Designing a minibinder for a DUF2087 domain

The site on this target, a DUF2087 domain-containing protein from Actinomycetes, poses a problem of mixed chemistry. Greasy loop residues and a tryptophan on a strand lie among charged and polar side chains. A binder has to cover the hydrophobic surface while leaving nearby polar groups with partners or access to water.

Target sequence: MTTEPNPTEQLPGDPERFLRNGRLEGMPRRWRDKLAVTRYLAARAMPVLLEPFTERELTDRLSELAQDPAGLRRAMVDQGLVQRTRDGAEYWRTERTEYDHP

Starting design, a helical minibinder of 82 residues: MKKSKKEIAEFKKLAKRLSVKDLVRIARRTLKRTGDKKLAEVVRANPKDREVLINLLVLIYRLGEDEADKFVLKEVEKAAAQ

Predicted starting complex, target first:
Amino acid sequence: MTTEPNPTEQLPGDPERFLRNGRLEGMPRRWRDKLAVTRYLAARAMPVLLEPFTERELTDRLSELAQDPAGLRRAMVDQGLVQRTRDGAEYWRTERTEYDHP
Amino acid sequence: MKKSKKEIAEFKKLAKRLSVKDLVRIARRTLKRTGDKKLAEVVRANPKDREVLINLLVLIYRLGEDEADKFVLKEVEKAAAQ
């Protein structure tokens, strides 16, 4: 009798495997991998909850982590990790992730 | 009217003088007035994290919604003057 993993029991992919020289060159196609890498990079770009960044400040940080910083920023907002002002001028992270340091 | 970088920095310096107890009290009072449920959840999850609480008050001050910036400034100034 063997236990088969189900989708909820699969380990999330190691997000570092999607990085080349520490940068995300393309967003993974699988949603679990996309979720994991986005959470990982959000925690690295915005390590302190609610610390605000202007759009430019955040984009500058994300450009060091991803080839497409705007796409990564959008993913962070879409996943509910990051909030922003209505005009998009300022951003802040509202959720801790499994990749946060204590 | 937008807040200048100097005004934000001065506000943050005042907030840094406050105890965790004062930071939480002011945050809760301010968020009750605004009704911001997401930020209220952040306070509940981080009630002893000074940096998060300070950042929350700074964010409310910067955003200025529903006169919350004036309220939070008054509360922080009063608490810092003790």
């Amino acid at each position: 009798m063997t236990t088969e993993p189900n989708p909820t029991e699969q380990l999330p992919g190691d997000p570092e495997r999607f990085l080349r020289n520490g940068r995300l060159e393309g967003m993974p196609r699988r949603w679990r991998d996309k979720l994991a890498v986005t959470r990982y990079l959000a925690a690295r770009a915005m390590p302190v909850l609610l610390e605000p960044f202007t759009e430019r400040e955040l984009t500058d940080r994300l450009s060091e982590l991803a080839q497409d910083p705007a796409g990564l920023r959008r993913a962070m907002v879409d996943q509910g990790l990051v909030q922003r002002t209505r005009d998009g001028a300022e951003y802040w992270r509202t959720e801790r992730t499994e990749y946060d340091h204590p | 009217m937008k807040k200048s970088k100097k005004e934000i920095a001065e506000f943050k310096k005042l907030a840094k003088r406050l105890s965790v107890k004062d930071l939480v009290r002011i945050a809760r009072r301010t968020l009750k007035r605004t009704g911001d449920k997401k930020l209220a959840e952040v306070v509940r999850a981080n009630p002893k994290d000074r940096e998060v609480l300070i950042n929350l008050l700074v964010l409310i001050y910067r955003l200025g919604e529903d006169e919350a910036d004036k309220f939070v400034l008054k509360e922080v100034e009063k608490a810092a003057a003790q």

Every structure and binding outcome here comes from prediction rather than measurement. Each mutant is built on the current lead, the best design so far, and compared with it. Target residues are always labelled as such, and all others belong to the binder.

1. What do N46R, D49I and E51R do together? In a binder loop, N46 hydrogen-bonds to target R96 and D49 forms a salt bridge with it, while E51 in helix 4 touches target V48. Prediction: The modelled interface deteriorates sharply, and no reliable bound arrangement emerges. Replacing both partners of an arginine while adding positive charge nearby is a plausible cause.

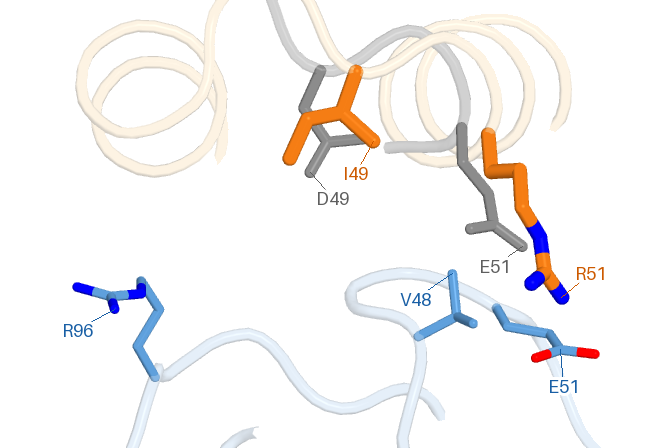
E51R and D49I near target V48, E51 and R96, with old side chains gray, new ones orange and target residues blue. In every panel, a dashed line is a polar contact in that particular model; the text counts only contacts that most of the models share.

2. How does a mutant with K38R, D49P, N55Y and R62K fare? K38 in helix 3 grazes target Q83 and T94, and D49 pairs with target R96. In helix 4, N55 hydrogen-bonds to the backbone of target L49 and touches target L50 and E51, while R62 meets target P52 and E90. Prediction: Strongly deleterious, with no convincing placement. Proline removes a charge and tyrosine may crowd the target loop, but their effects cannot be separated.

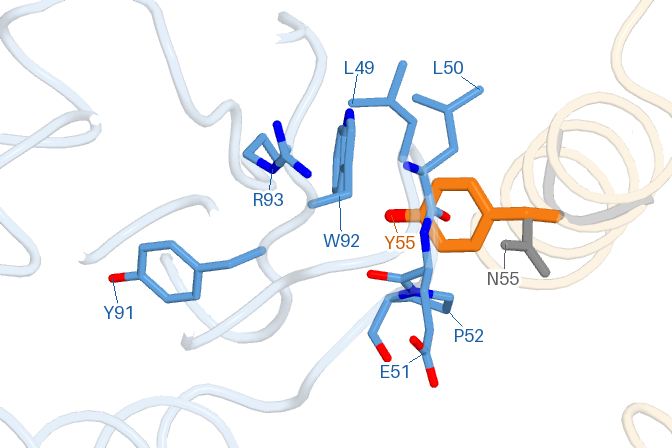
N55Y overlaid on the earlier pose, near target L49, L50, E51 and P52.

3. What about D36N alone? This loop aspartate has no consistent target contact. Prediction: Neutral, so the starting design remains the current lead. Asparagine finds no partner either, which suggests that the charge matters little in this setting.

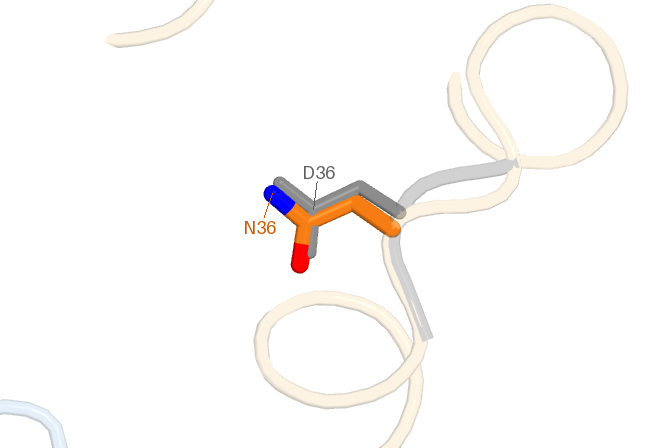
D36N, with no target residue close enough to show.

4. What happens to helix 4 with E51Q, V52Y, R62E and L63E? The original residues rest against target V48, L49, P52 and W92 respectively, and R62 also pairs with target E90. Prediction: The modelled interface deteriorates badly, leaving the binder's position uncertain. One new glutamate may repel target E90, and the other puts a charge where leucine covered an aromatic ring.

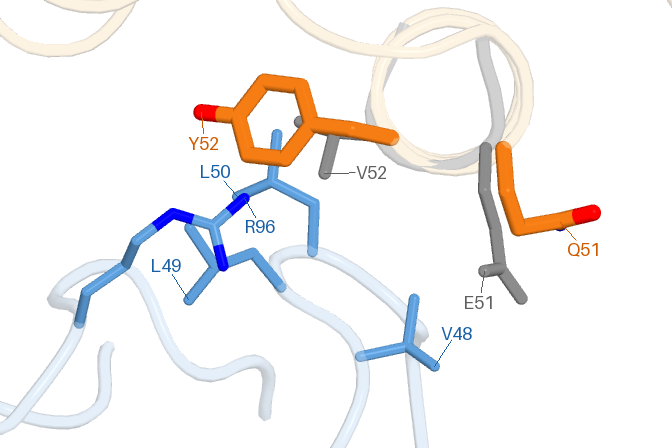
V52Y and E51Q overlaid on the earlier pose, near target V48, L49, L50 and R96.

5. What follows from E7Q, R44E and R62S? E7 in helix 1 and R44 in helix 3 lack regular target contacts, whereas R62 touches target P52 and forms a salt bridge with target E90. Prediction: Beneficial, and this mutant becomes the current lead. None of the new residues engages the target consistently, and V52 loses its contact with target L49. The contacts do not explain the gain.

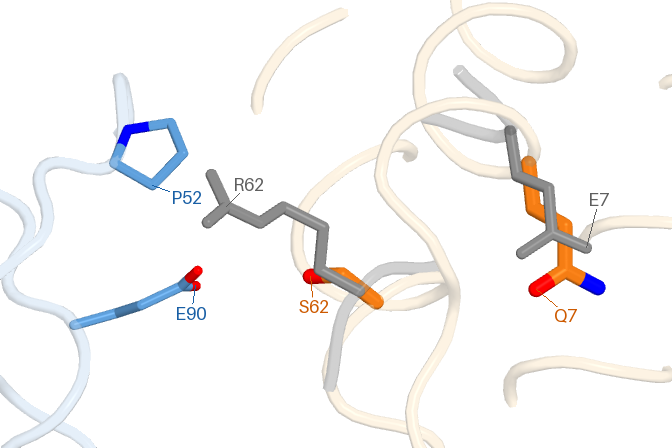
R62S and E7Q, shown with target P52 and E90.

6. What does D49Y do by itself? The aspartate forms the loop's salt bridge with target R96. Prediction: The substitution is strongly deleterious in the model, which finds no dependable complex. Tyrosine is uncharged and much larger, so loss of the ion pair, perhaps with crowding, is the likely reason.

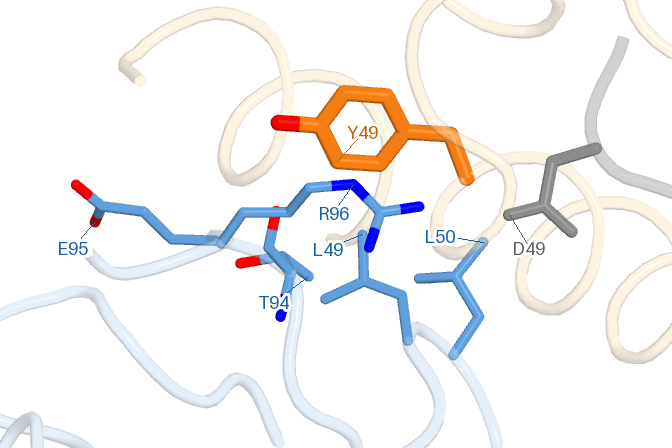
D49Y overlaid on the earlier pose, near target L49, L50 and R96.

7. How do D49E, N55F, L59R and S62R combine? D49 pairs with target R96, N55 contacts target L49 and L50, L59 in helix 4 lies against target W92, and S62 has no regular partner. Prediction: The modelled interface deteriorates greatly. F55 spreads over the target loop, R59 still touches target W92 and R62 regains target E90, but the backbone hydrogen bond and L63's contact with target W92 disappear. E49 fails to hold target R96, hinting that geometry matters as well as charge.

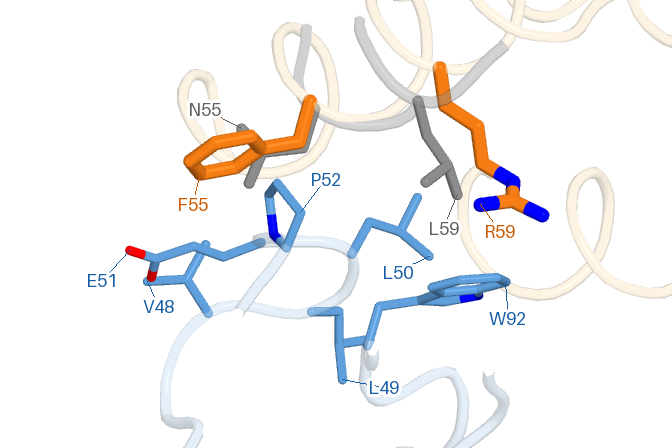
N55F and L59R beside target V48 through P52 and W92.

8. What is the effect of L59F alone? The leucine sits against target W92. Prediction: Highly deleterious, with no trustworthy binding mode. Aromatic rings can stack well, but this space probably cannot accommodate a larger, more rigid side chain.

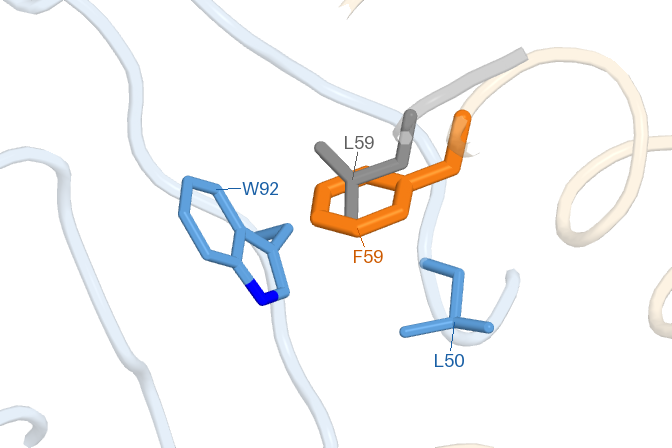
L59F beside target L50 and W92.

9. And L59M? This replaces the same leucine next to target W92. Prediction: Deleterious, though less so than phenylalanine. Methionine touches target L50 as well as W92, and V52 regains target L49. More contacts need not mean a better fit, and leucine's compact, branched shape may suit this spot better than a flexible chain.

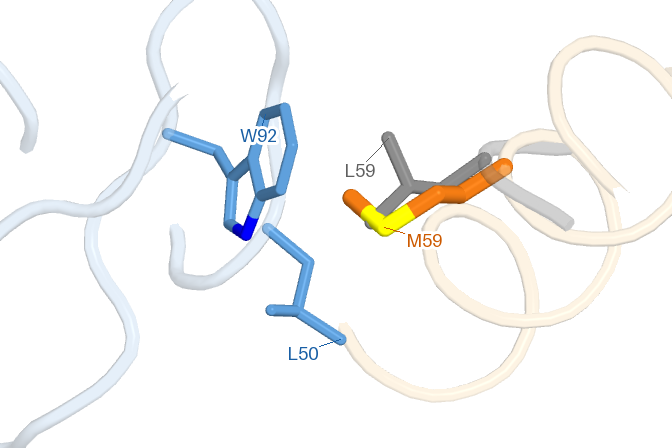
L59M beside target L50 and W92.

10. What does N46H change? The loop asparagine hydrogen-bonds to target R96. Prediction: The modelled interface improves, and H46 joins the current lead. Histidine lies against target L49 and R96, and its flat, polar ring may suit a spot between leucine and arginine. Elsewhere, V52 picks up target L49 and L59 reaches target P52, while L39 and E51 lose their packing against target L50 and V48.

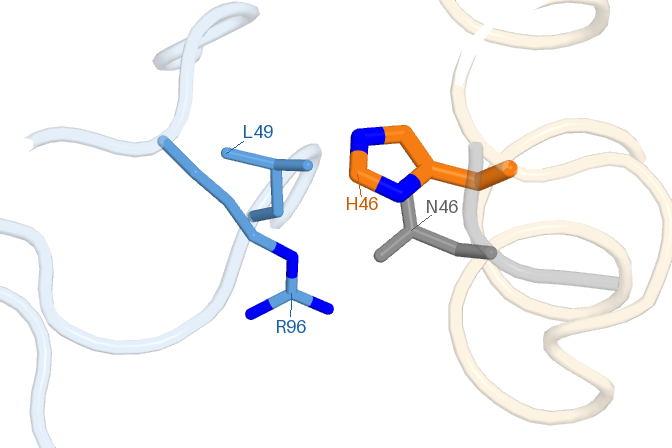
N46H beside target L49 and R96.

11. Where do E44K, S62R and L63M take the design? Of the three original residues, only L63 has a regular partner, target W92. Prediction: The combination is strongly deleterious. M63 keeps that contact, and R62 again meets target P52 and E90, while L59 loses target P52. Arginine may compete with L59 for space, and its restored salt bridge is not enough to rescue this mutant.

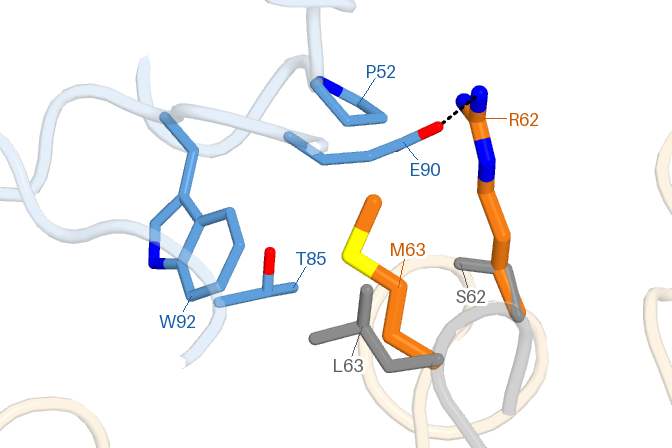
L63M and S62R near target P52, T85, E90 and W92.

12. What comes of K38L, L39Q and N55W? K38 rests on target Q83 and T94, neighbouring L39 only brushes the surface around target L50, and N55 hydrogen-bonds to the backbone of target L49. Prediction: The modelled interface deteriorates severely, with no clear docking position. Tryptophan may be too bulky to preserve the backbone bond, though the helix 3 changes could also contribute.

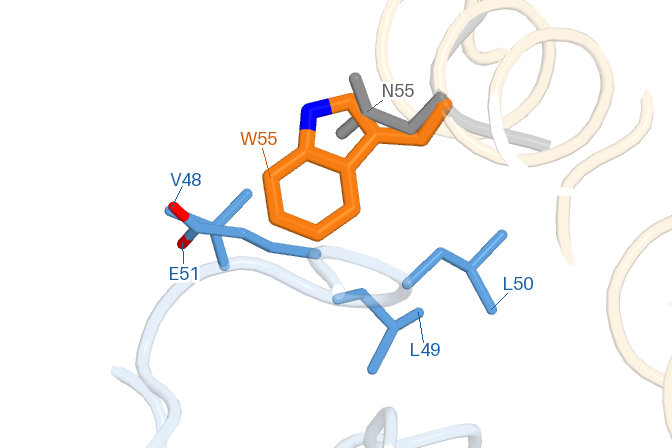
N55W overlaid on the earlier pose, near target V48, L49, L50 and E51.

13. How does the design respond to D49N, L56M, L59F and E65D? D49 pairs with target R96, L56 in helix 4 covers target L50, L59 touches target P52 and W92, and loop residue E65 skims target T85. Prediction: Strongly deleterious, and the binder cannot be placed reliably. L59F is already harmful alone in mutant 8, and neutralizing position 49 probably adds to the damage.

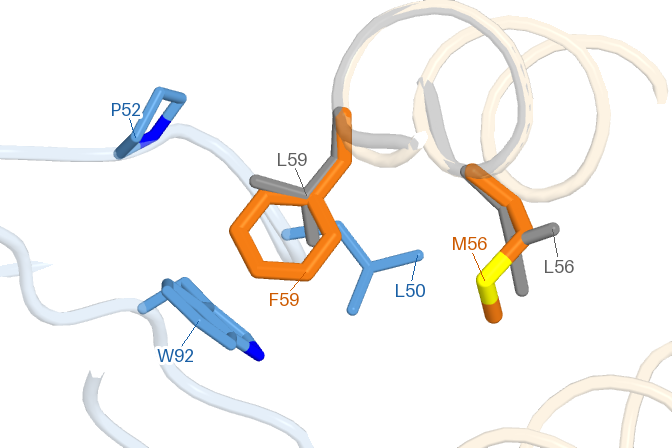
L59F and L56M overlaid on the earlier pose, near target L50, P52 and W92.

14. What if H46W, V52W, L56Y and L63Y bring in large aromatics? H46 touches target L49 and R96, while V52, L56 and L63 meet target L49, L50 and W92 respectively. Prediction: The modelled interface deteriorates drastically, yielding no credible complex. So much added bulk probably stops the surfaces from fitting together.

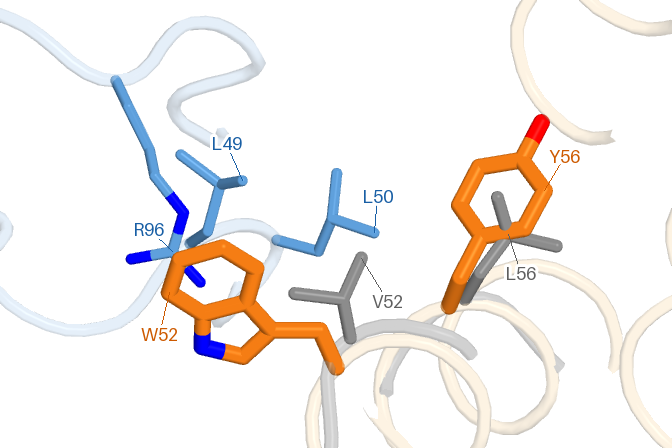
V52W and L56Y overlaid on the earlier pose, near target L49, L50 and R96.

15. What results from D49T, L59M, E65K and D66L? D49 pairs with target R96, L59 covers target P52 and W92, E65 grazes target T85, and its loop neighbour D66 has no lasting contact. Prediction: Highly deleterious. The binder shifts, with M59 touching target L50, W92 and T94, and K65 hydrogen-bonding to target Q83. These contacts apparently cannot replace the lost salt bridge and the packing that K38 and V42 give up.

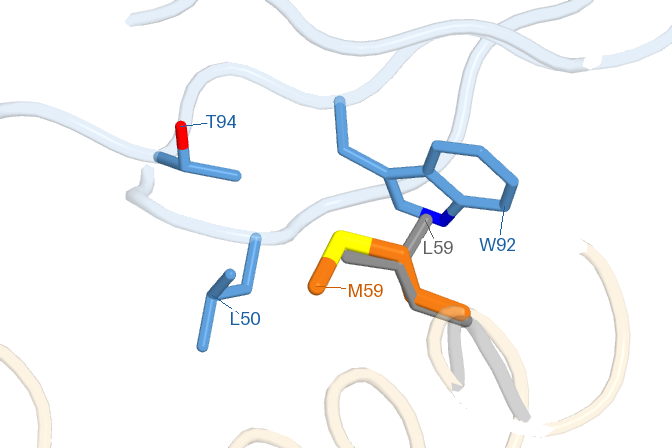
L59M near target L50, W92 and T94, with the old binder overlaid on the new pose.

16. What does D36N do on the current lead? The aspartate now lightly touches target Q83. Prediction: This time the substitution is strongly deleterious. N36 has no stable contact, while K38 gains a salt bridge with target E95. These small changes do not explain so large a loss, but the contrast with mutant 3 suggests that tolerance depends on the surrounding sequence.

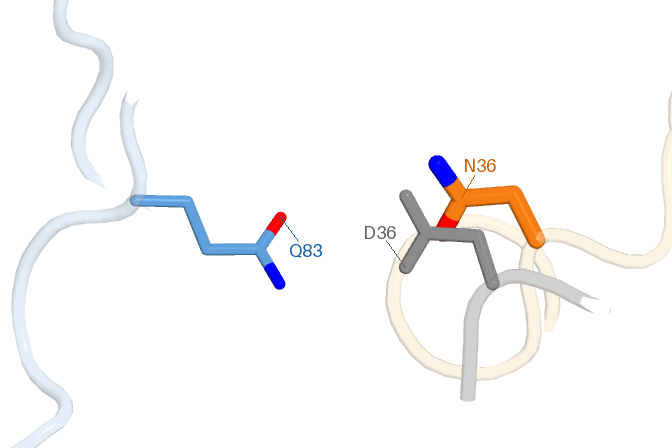
D36N beside target Q83.

17. How do N55R, L63I, K70R and A80L play out? N55 hydrogen-bonds to the backbone of target L49 and L63 touches target W92, while K70 and A80 in helix 5 have no regular partners. Prediction: The modelled interface improves, and all four enter the current lead. R55 keeps the backbone bond and adds packing against target V48, and I63 spans target T85 and W92. L59 also gains target L50, and E65 hydrogen-bonds to the backbone of target R86. The helix 4 substitutions are the likelier contributors, since R70 and L80 remain unengaged, but none is tested alone.

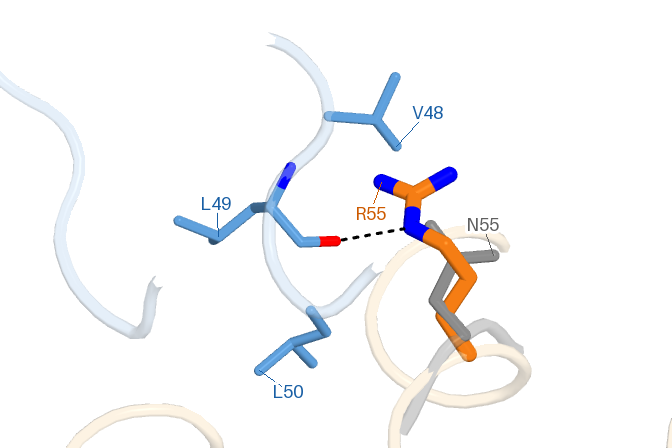
N55R beside target V48, L49 and L50.

18. What about K2E, H46D, R55V and I63L? K2, near the chain's start, brushes target E90. H46 contacts target L49 and R96, R55 holds target V48 and L49, and I63 covers target T85 and W92. Prediction: Strongly deleterious, with no well-defined complex. Valine's side chain cannot hydrogen-bond, and aspartate, despite complementing arginine's charge, may miss the packing that histidine supplies.

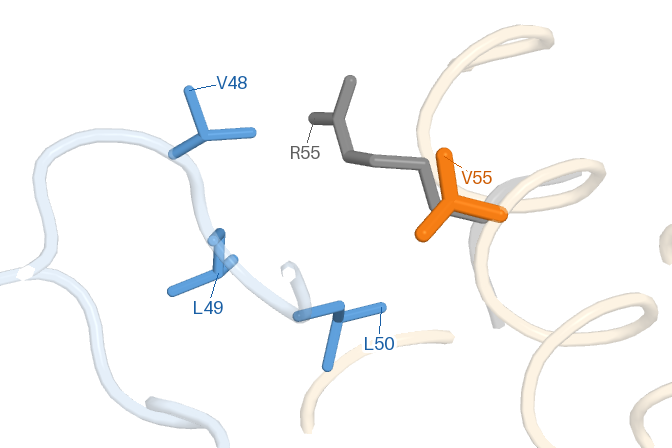
R55V beside target V48, L49 and L50.

19. What do K2F, V42T, R55M and L59M bring? K2 grazes target E90, V42 in helix 3 touches target L50 and T94, R55 engages target V48 and L49, and L59 nestles among target L50, P52 and W92. Prediction: The modelled interface deteriorates steeply, and no reliable placement remains. Likely contributors are the loss of a hydrogen-bond donor at 55, a hydroxyl in a greasy spot at 42, and L59M, which is deleterious alone in mutant 9.

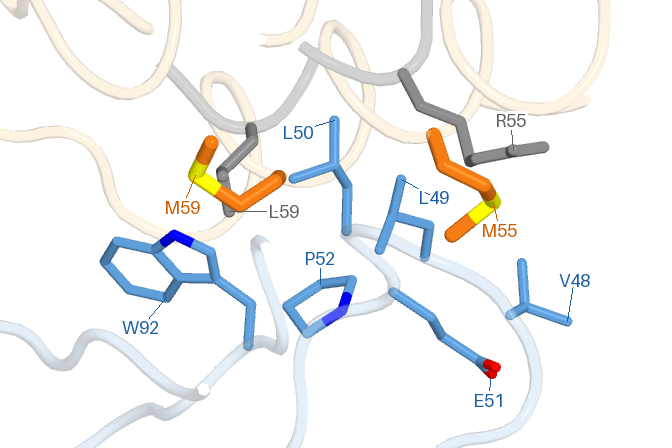
R55M and L59M beside target V48 through P52 and W92.

The best design is mutant 17, which carries E7Q, R44E, N46H, N55R, R62S, L63I, K70R and A80L. Its interface is modelled with confidence and is predicted to be far better than the starting one.

Final sequence: MKKSKKQIAEFKKLAKRLSVKDLVRIARRTLKRTGDKKLAEVVEAHPKDREVLIRLLVLIYSIGEDEADRFVLKEVEKALAQ

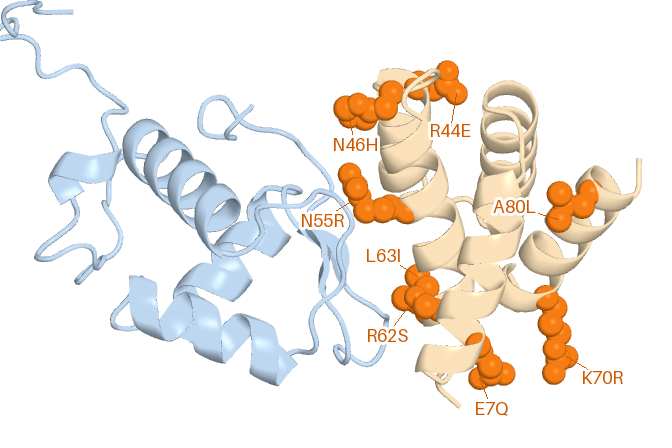
The final complex, with the target pale blue, the binder pale orange and side chains that differ from the start as orange spheres.

For this target, the predictions favor a hydrophobic centre built from modest, branched side chains. V42 and L56 cover target L50, L59 fits among target L50, P52 and W92, and I63 lies against target T85 and W92. The evidence is most direct at 59, where leucine outperforms both methionine and phenylalanine.

Around that centre, they favor well-placed polar groups. Target R96 is best served by histidine at 46 and aspartate at 49. Every mutant replacing D49 fares far worse, although only tyrosine is tested alone. Position 55 appears to need a side chain that can hydrogen-bond to the backbone of target L49, as asparagine and arginine do. In the final model, the rim is completed by D36 hydrogen-bonding to target Q83, K38 engaging target G80, Q83 and E95, and E65 and D66 holding target R86.

The predictions argue against large aromatics or new charges in the hydrophobic centre, though much of that evidence comes from combined substitutions. They also give no reason to chase the salt bridge to target E90, since the best design does without it and keeps a small serine at 62.